# Building a Better Minibinder for TusD, One Swap at a Time

The target is tRNA 2-thiouridine synthesizing protein D (TusD), a bacterial protein.

Target sequence: MHITIQLNVPPYTNEDVDTAIHLAETLLKKGHKVSIFLFADSVLATNKLVKPMRADRNLPSKLQELSNNGAEIHICGLCAQYRGITEDMKIDNSVFSGLPEMASLIYNSDRYINLMP

Starting binder sequence: ALSRLQKPQQYFINIIIYLKNSRNYKIYRKKYRKEIKIIIKLLRILEKLEEILRKTKNKKIKKILKKIYTYIFRIIYRLIKQIEKA

This is the structural model for those sequences.
Amino acid sequence: MHITIQLNVPPYTNEDVDTAIHLAETLLKKGHKVSIFLFADSVLATNKLVKPMRADRNLPSKLQELSNNGAEIHICGLCAQYRGITEDMKIDNSVFSGLPEMASLIYNSDRYINLMP
Amino acid sequence: ALSRLQKPQQYFINIIIYLKNSRNYKIYRKKYRKEIKIIIKLLRILEKLEEILRKTKNKKIKKILKKIYTYIFRIIYRLIKQIEKA
Repeated sequence: MHITIQLNVPPYTNEDVDTAIHLAETLLKKGHKVSIFLFADSVLATNKLVKPMRADRNLPSKLQELSNNGAEIHICGLCAQYRGITEDMKIDNSVFSGLPEMASLIYNSDRYINLMP
Repeated sequence: ALSRLQKPQQYFINIIIYLKNSRNYKIYRKKYRKEIKIIIKLLRILEKLEEILRKTKNKKIKKILKKIYTYIFRIIYRLIKQIEKA
């Protein structure tokens, strides 16, 4: 199956990004195709220059690991631009995406899970 | 004129969500596969044109690009409405 998880809320204050990572890890282990679409404030989790003091809160590292394991990581490009996140700052093997890519994922995924606040 | 219309990207997303929630989704997904692929490609072109229009300062070139933008905008809307009416 192709499952897409959309995130909208900021990392570190909310646990939605942490939950999505755990879900994505489980789905990848079961052999599913996984895409993650980071929208709005959730794009802050993709800034690899952020170095949290706690290793278990290193969200950019965990997202990078998901990408290395085959997950597609889509980052809202406009959302990142407004938050000062550049190509050099985002995790590797991720793409800046917009509403056309979101629409494509909604249409083509077998499941589309939007984690709304 | 176009400023009164919902952005085609948002209109398309709303229609796709509506279709995905309908009991006939599997039929619509198959039936409109080609149209949906075309709409997605045209939306990417439209977003590129929006970016170019923001950067372009030559009034003559900008006027030509706005005409192309309007033409593509209207094609996208017509295609989305065909899916909506089905």

Both the structures and the effects on binding described here were computed from models, and none has been tested by experiment.

## Step 1: R44N

The first incumbent was the starting design. Its Arg44, on the binder's second helix, packed against the target's Pro100 and formed a salt bridge with the target's Glu101. The swap put a shorter, neutral asparagine there.

The binder with R44N was predicted to be a weaker hit than the incumbent, so Arg44 stayed. The model gave no reliable placement for Asn44. A likely reason is charge: asparagine cannot form a salt bridge with Glu101.

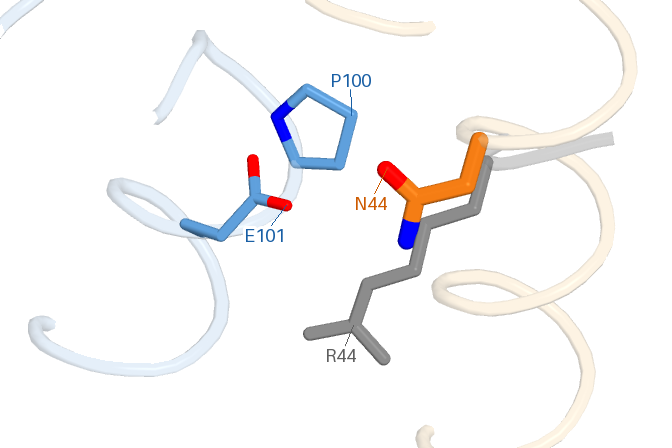
R44N with the target's Pro100 and Glu101; the old side chain is gray, the new one orange and the target's residues blue. In every panel, a dashed line is a polar contact in that particular model; the text counts only contacts that most of the models share.

## Step 2: K20V

Lys20, on the binder's first helix, lay along the target's Ile106, and its side chain hydrogen-bonded to the backbone of Ile106 and Ser109. Valine is smaller and purely greasy.

With K20V on board, the binder's engagement with the target was predicted to be impaired, and the incumbent was kept. Val20 could not be placed with confidence, but its side chain has no group able to replace those hydrogen bonds, which probably counted against it.

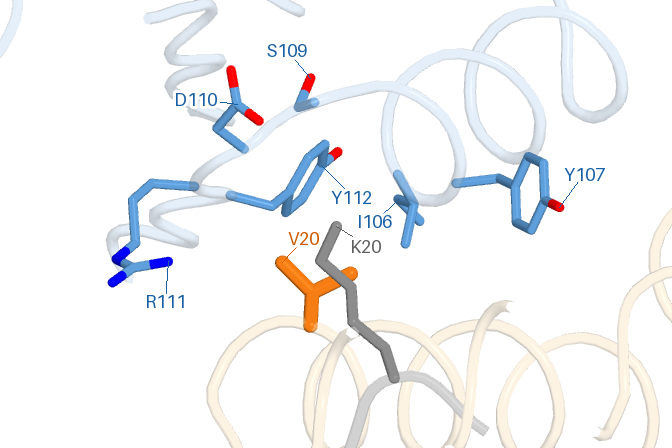
K20V beside target residues including Ile106, Tyr107 and Ser109.

## Step 3: F12Y + Y25F

This step moved a hydroxyl group off one aromatic ring and onto another. Phe12, on helix 1, packed on the target's Ala103. Tyr25, on helix 2, used its side chain to hydrogen-bond to the backbone of the target's Tyr107.

Binding to the target under F12Y + Y25F was predicted to be impaired relative to the incumbent, which carried on unchanged. Neither new residue had a trustworthy position. Phe25 cannot make the old side-chain hydrogen bond, a plausible cost, but the pair was tried together and the blame cannot be divided.

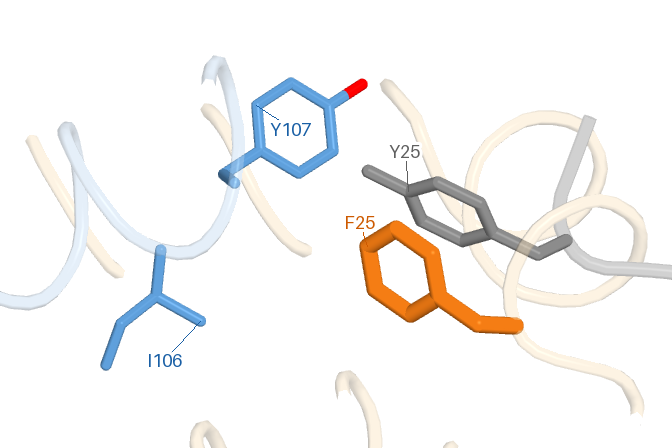
Y25F with the target's Ile106 and Tyr107.

## Step 4: Q9M + I16S + R29V + R44W

Four contact residues changed at once. Gln9 packed on the target's Leu99, and Ile16 on Ile106 and Tyr107. Arg29 packed on Tyr107, made a backbone hydrogen bond to it, and reached the backbone of Asn108 with its side chain. Arg44 held Pro100 and Glu101 as before.

The binder with all four swaps was expected to be a weaker hit than the incumbent, and none was carried forward. The model did not settle on a pose for the new side chains. Losing two positive charges and placing a polar serine at a greasy contact may both have hurt, though this step cannot separate them.

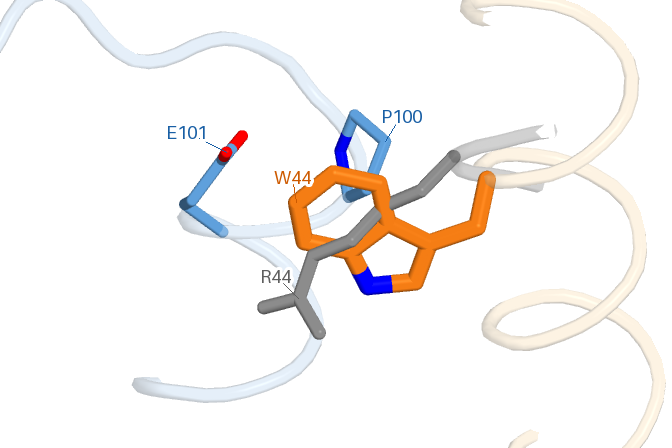
R44W with the target's Pro100 and Glu101.

## Step 5: I17V + K20M + R29L + E47Y

Ile17 packed on the target's Ile106. Lys20 and Arg29 made the contacts already described. Glu47, on helix 2, packed on Pro100 but sat close to Glu101, which carries the same negative charge.

If the binder took on these four swaps, its engagement with the target was predicted to be impaired, so the incumbent held. Again, no dependable contacts could be read for the newcomers. Methionine and leucine are uncharged and cannot replace the side-chain hydrogen bonds of Lys20 and Arg29, which fits the result without proving the cause.

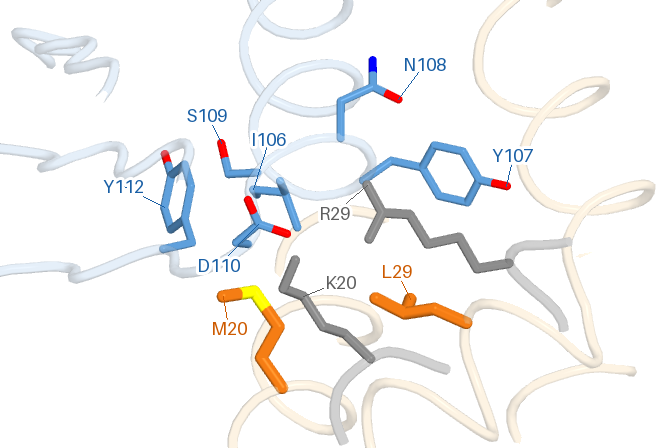
K20M and R29L near target residues including Ile106, Tyr107, Asn108 and Ser109.

## Step 6: I16L + R29K

Both swaps were conservative. Ile16 touched the target's Ile106 and Tyr107. Arg29 combined packing and a backbone hydrogen bond at Tyr107 with a side-chain hydrogen bond to the backbone of Asn108.

Binding to the target under I16L + R29K was predicted to be greatly improved, and this design became the new incumbent. Leu16 packed on Ala103 and Tyr107. Lys29 kept its Tyr107 contacts but lost the bond to Asn108. Elsewhere, Lys20 gained packing on Tyr112, and Glu47 no longer sat close to Glu101. Less repulsion between those two acids may have helped, but neither swap can claim the gain alone.

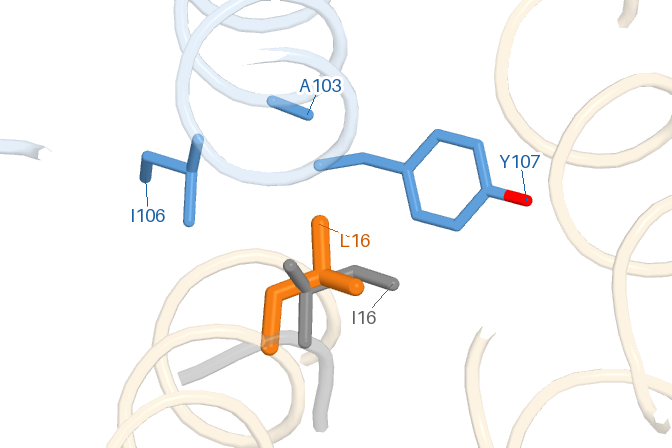
I16L with the target's Ala103, Ile106 and Tyr107.

## Step 7: I36V

Ile36, on helix 2, packed on the target's Tyr107. Valine is slightly smaller but equally greasy.

The binder with I36V was predicted to be a comparable hit to the incumbent, and the swap was not carried forward. Val36 still packed on Tyr107, and the binder's Ile40 picked up contact with Pro100. Keeping a greasy side chain against the tyrosine probably explains the small effect.

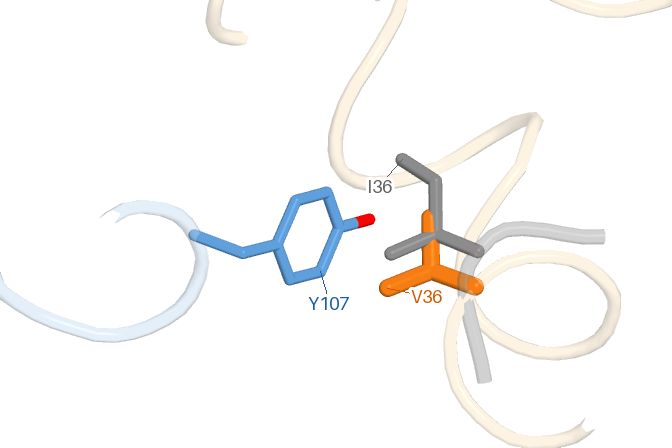
I36V with the target's Tyr107.

## Step 8: Q10F

Gln10, on helix 1, had no steady contact with the target. Phenylalanine offered a large aromatic surface instead.

With Q10F, the binder's engagement with the target was predicted to be preserved, and the incumbent stayed as it was. Phe10 did pack on Leu99, and Ile40 again gained contact with Pro100. The contacts do not show why this extra packing brought no predicted benefit.

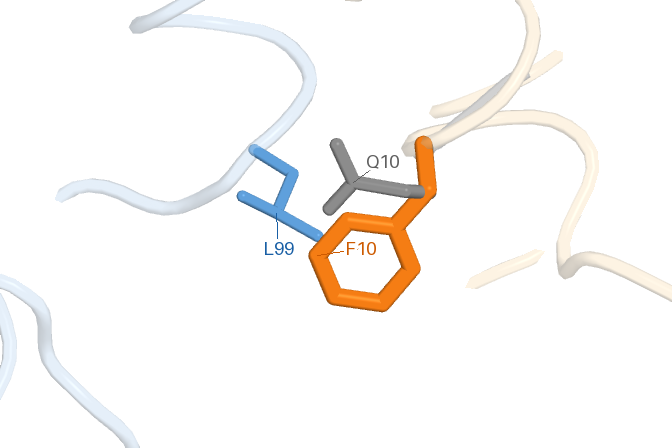
Q10F with the target's Leu99.

## Step 9: L16K + K29F + I36R + I40V

Leu16 packed on the target's Ala103 and Tyr107, Lys29 packed on and hydrogen-bonded to Tyr107, Ile36 packed on Tyr107, and Ile40 packed on Ser104.

Binding to the target under this set was predicted to be severely impaired compared with the incumbent, and all four swaps were dropped. No confident placement emerged for any of them. Putting charged side chains at two greasy positions, 16 and 36, is a likely contributor, though the four effects remain tangled.

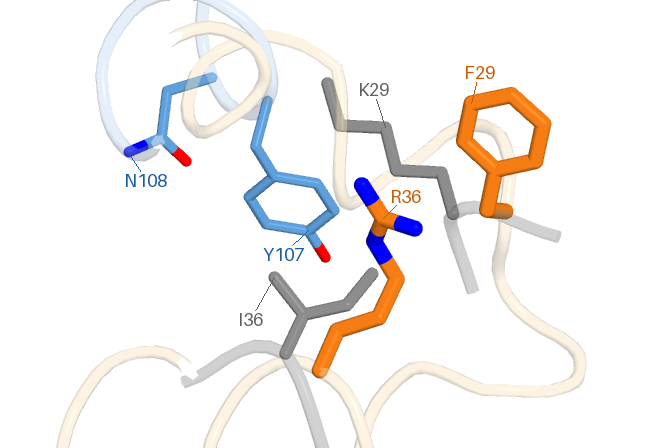
K29F and I36R, laid onto the earlier design's pose, with the target's Tyr107 and Asn108.

## Step 10: Q9R

Gln9, near the start of helix 1, packed on the target's Leu99. Arginine is longer and positively charged.

The binder with Q9R was predicted to be a far weaker hit than the incumbent, so Gln9 remained. Arg9 still packed on Leu99, but two neighbors lost ground: Ile13 let go of Leu99, and Leu16 let go of Tyr107. The larger, charged side chain may have disturbed the greasy packing around it.

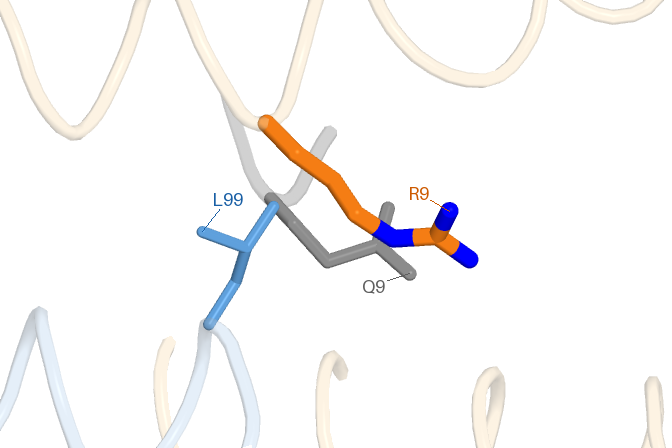
Q9R with the target's Leu99.

## Step 11: I13E

Ile13, on helix 1, was by now surrounded by the target's Leu99, Met102, Ala103 and Ile106. The swap placed a negative charge among them.

If the binder took on I13E, its engagement with the target was predicted to be severely impaired, and the incumbent was retained. Glu13 had no reliable pose. Since all four neighbors are nonpolar, a buried charge there would probably be costly.

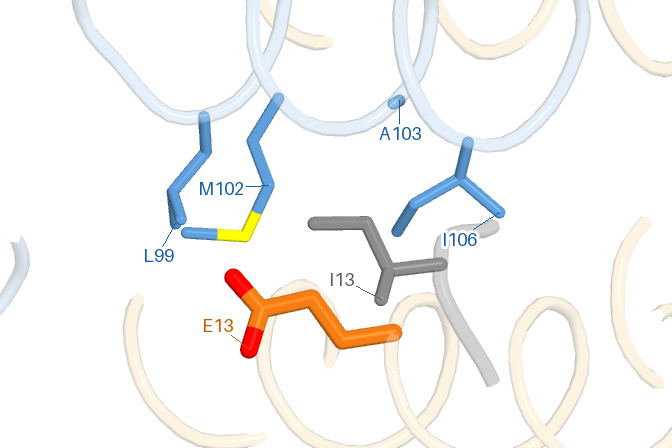
I13E with the target's Leu99, Met102, Ala103 and Ile106.

## Step 12: I17L + I36V + E47D + K85H

Ile17 packed on the target's Ile106, Ile36 on Tyr107 and Glu47 on Pro100. Lys85, on helix 3, had no steady contact with the target.

Binding to the target under these four swaps was predicted to be improved, and the design became the new incumbent. Leu17 kept Ile106 and added Tyr112, Val36 and Asp47 kept their contacts, and His85 still made none. The added greasy packing at position 17 may have helped, but it was not tested alone. I36V had made little difference by itself in step 7.

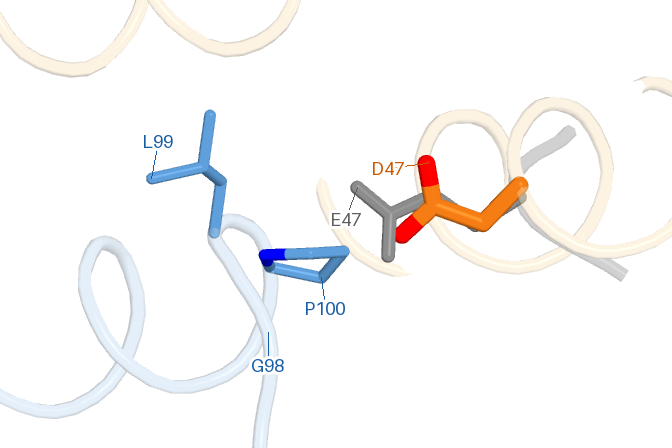
E47D with target residues including Leu99 and Pro100.

## Step 13: Y25W

Tyr25 still hydrogen-bonded through its side chain to the backbone of the target's Tyr107. Tryptophan is larger and also aromatic.

The binder with Y25W was predicted to be a stronger hit than the incumbent, and it took over that role. Trp25 gave up the hydrogen bond and packed on Tyr107 instead, while Leu17 lost Tyr112 and Ile40 lost Ala103. The broad aromatic surface against Tyr107 probably outweighed those losses.

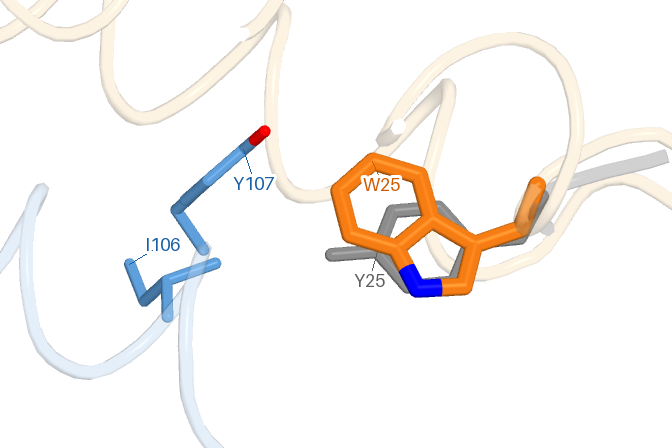
Y25W with the target's Ile106 and Tyr107.

## Step 14: K29D + R54E

Lys29 packed on the target's Tyr107 and made a backbone hydrogen bond to it. Arg54, further along helix 2, had no steady contact. Both swaps turned a positive charge into a negative one.

With K29D + R54E, the binder's engagement with the target was predicted to be impaired, and the incumbent stood. Asp29 still packed on and hydrogen-bonded to Tyr107, Glu54 touched nothing steadily, Lys20 gained a side-chain hydrogen bond to the backbone of Tyr107, and Ile40 regained Ala103. These contacts do not explain the decline.

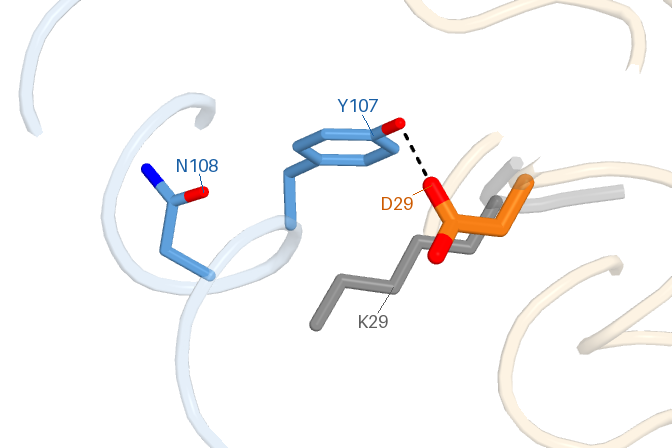
K29D with the target's Tyr107 and Asn108.

## Step 15: W25F + K29N + R33H + V36R

All four positions faced the target's Tyr107. Trp25, Lys29 and Val36 packed on it, Lys29 also made its backbone hydrogen bond, and Arg33 only grazed it.

Binding to the target under this set was predicted to be severely impaired, and the incumbent kept its place. The new side chains had no dependable positions. A smaller ring at 25 and a charge at greasy position 36 may both have weakened the packing on Tyr107, but their shares are unknown.

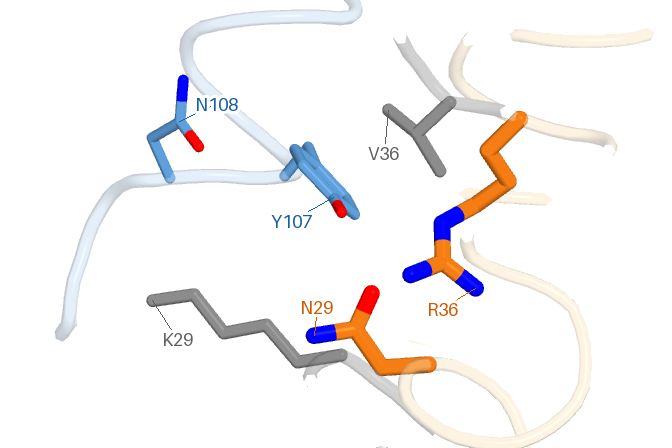
K29N and V36R with the target's Tyr107 and Asn108.

## Step 16: N14R + Y28I

Asn14, on helix 1, and Tyr28, on helix 2, had no steady contact with the target.

The binder with N14R + Y28I was predicted to be a comparable hit to the incumbent, and the swaps were not carried forward. Arg14 and Ile28 made no steady contact either, which probably accounts for the small effect.

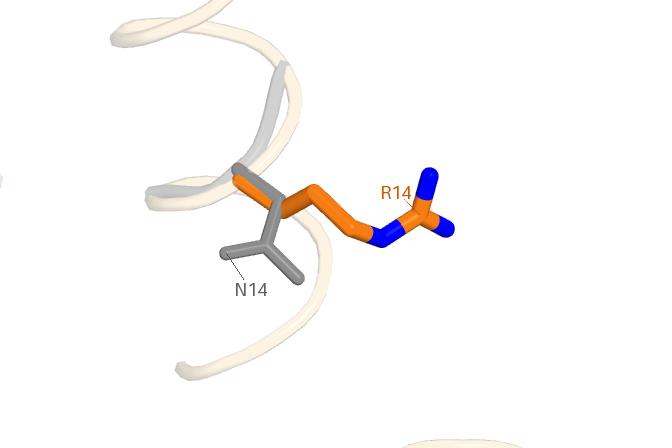
N14R, with no target residue close enough to be drawn.

## Step 17: Q10L + F12W

Gln10 just brushed the target's Leu99, while Phe12 packed on Ala103.

If the binder took on Q10L + F12W, its engagement with the target was predicted to be severely impaired, so the incumbent remained. Leu10 packed on Leu99, but Trp12 had only marginal contact with Ala103. Tryptophan may be too bulky for that spot, although the swaps were not separated.

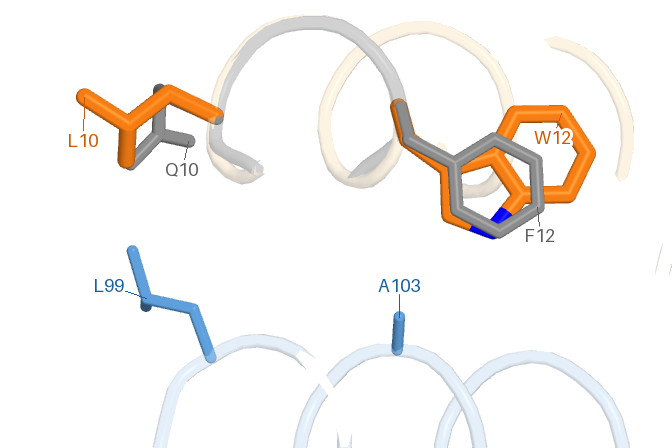
Q10L and F12W with the target's Leu99 and Ala103.

## Step 18: K29F + R33W + I40N + D47M

Lys29 held Tyr107 as before and Arg33 grazed it. Ile40 packed on the target's Ser104, and Asp47 on Pro100.

Binding to the target under these four swaps was predicted to be severely impaired, and none was adopted. The model offered no firm pose for them. Losing the charge at 29 and the greasy side chain at 40 could both have contributed.

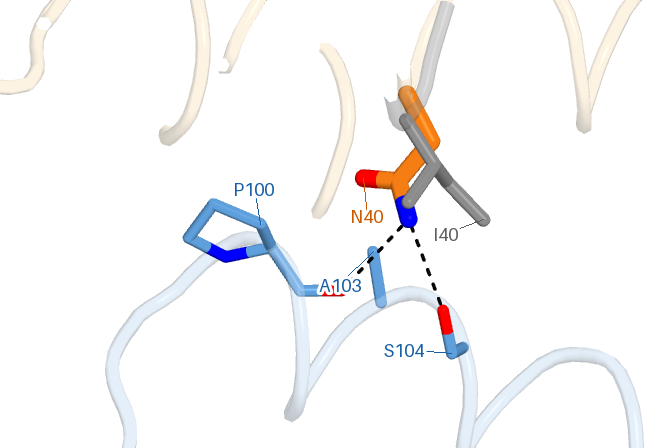
I40N with the target's Pro100, Ala103 and Ser104.

## The Final Design

The incumbent from step 13 was the overall best, predicted to bind far better than the starting design. It carried I16L, I17L, Y25W, R29K, I36V, E47D and K85H.

Final binder sequence: ALSRLQKPQQYFINILLYLKNSRNWKIYKKKYRKEVKIIIKLLRILDKLEEILRKTKNKKIKKILKKIYTYIFRIIYRLIKQIEHA

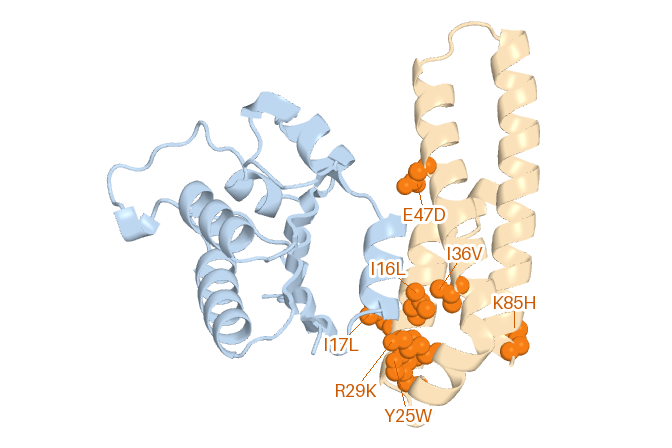
The whole final complex, with the target pale blue, the binder pale orange and the side chains that differ from the start shown as orange spheres.

## What This Target Wants from a Binder

The predictions favored a greasy face on helix 1. Position 13 needed a nonpolar side chain, and a charge there was heavily penalized. Leucine served well at 16 and 17, though it arrived at each alongside other swaps. Phenylalanine remained the best choice found at 12; tyrosine and tryptophan appeared only in losing combinations. At position 9, neutral glutamine was favored over arginine.

Around the target's Tyr107, the predictions favored tryptophan at 25 and isoleucine or valine at 36. Arginine at 36 appeared only in sets that fared badly. Isoleucine at 40 was also worth keeping, with less certainty, because its replacements were never tried alone.

Charge mattered at particular places. Lys20 suited the exposed backbone of Ile106 and Ser109, and Arg44 suited Glu101; replacing either one alone lowered predicted binding. Position 29 carried arginine or lysine in every incumbent, and all its other replacements came in losing combinations. Aspartate worked at 47 beside Pro100, but its own contribution is unresolved.

The predictions advise against charges in the greasy center and against giving up Lys20 or Arg44. They suggest more freedom at positions 10, 14 and 28, where some swaps changed little.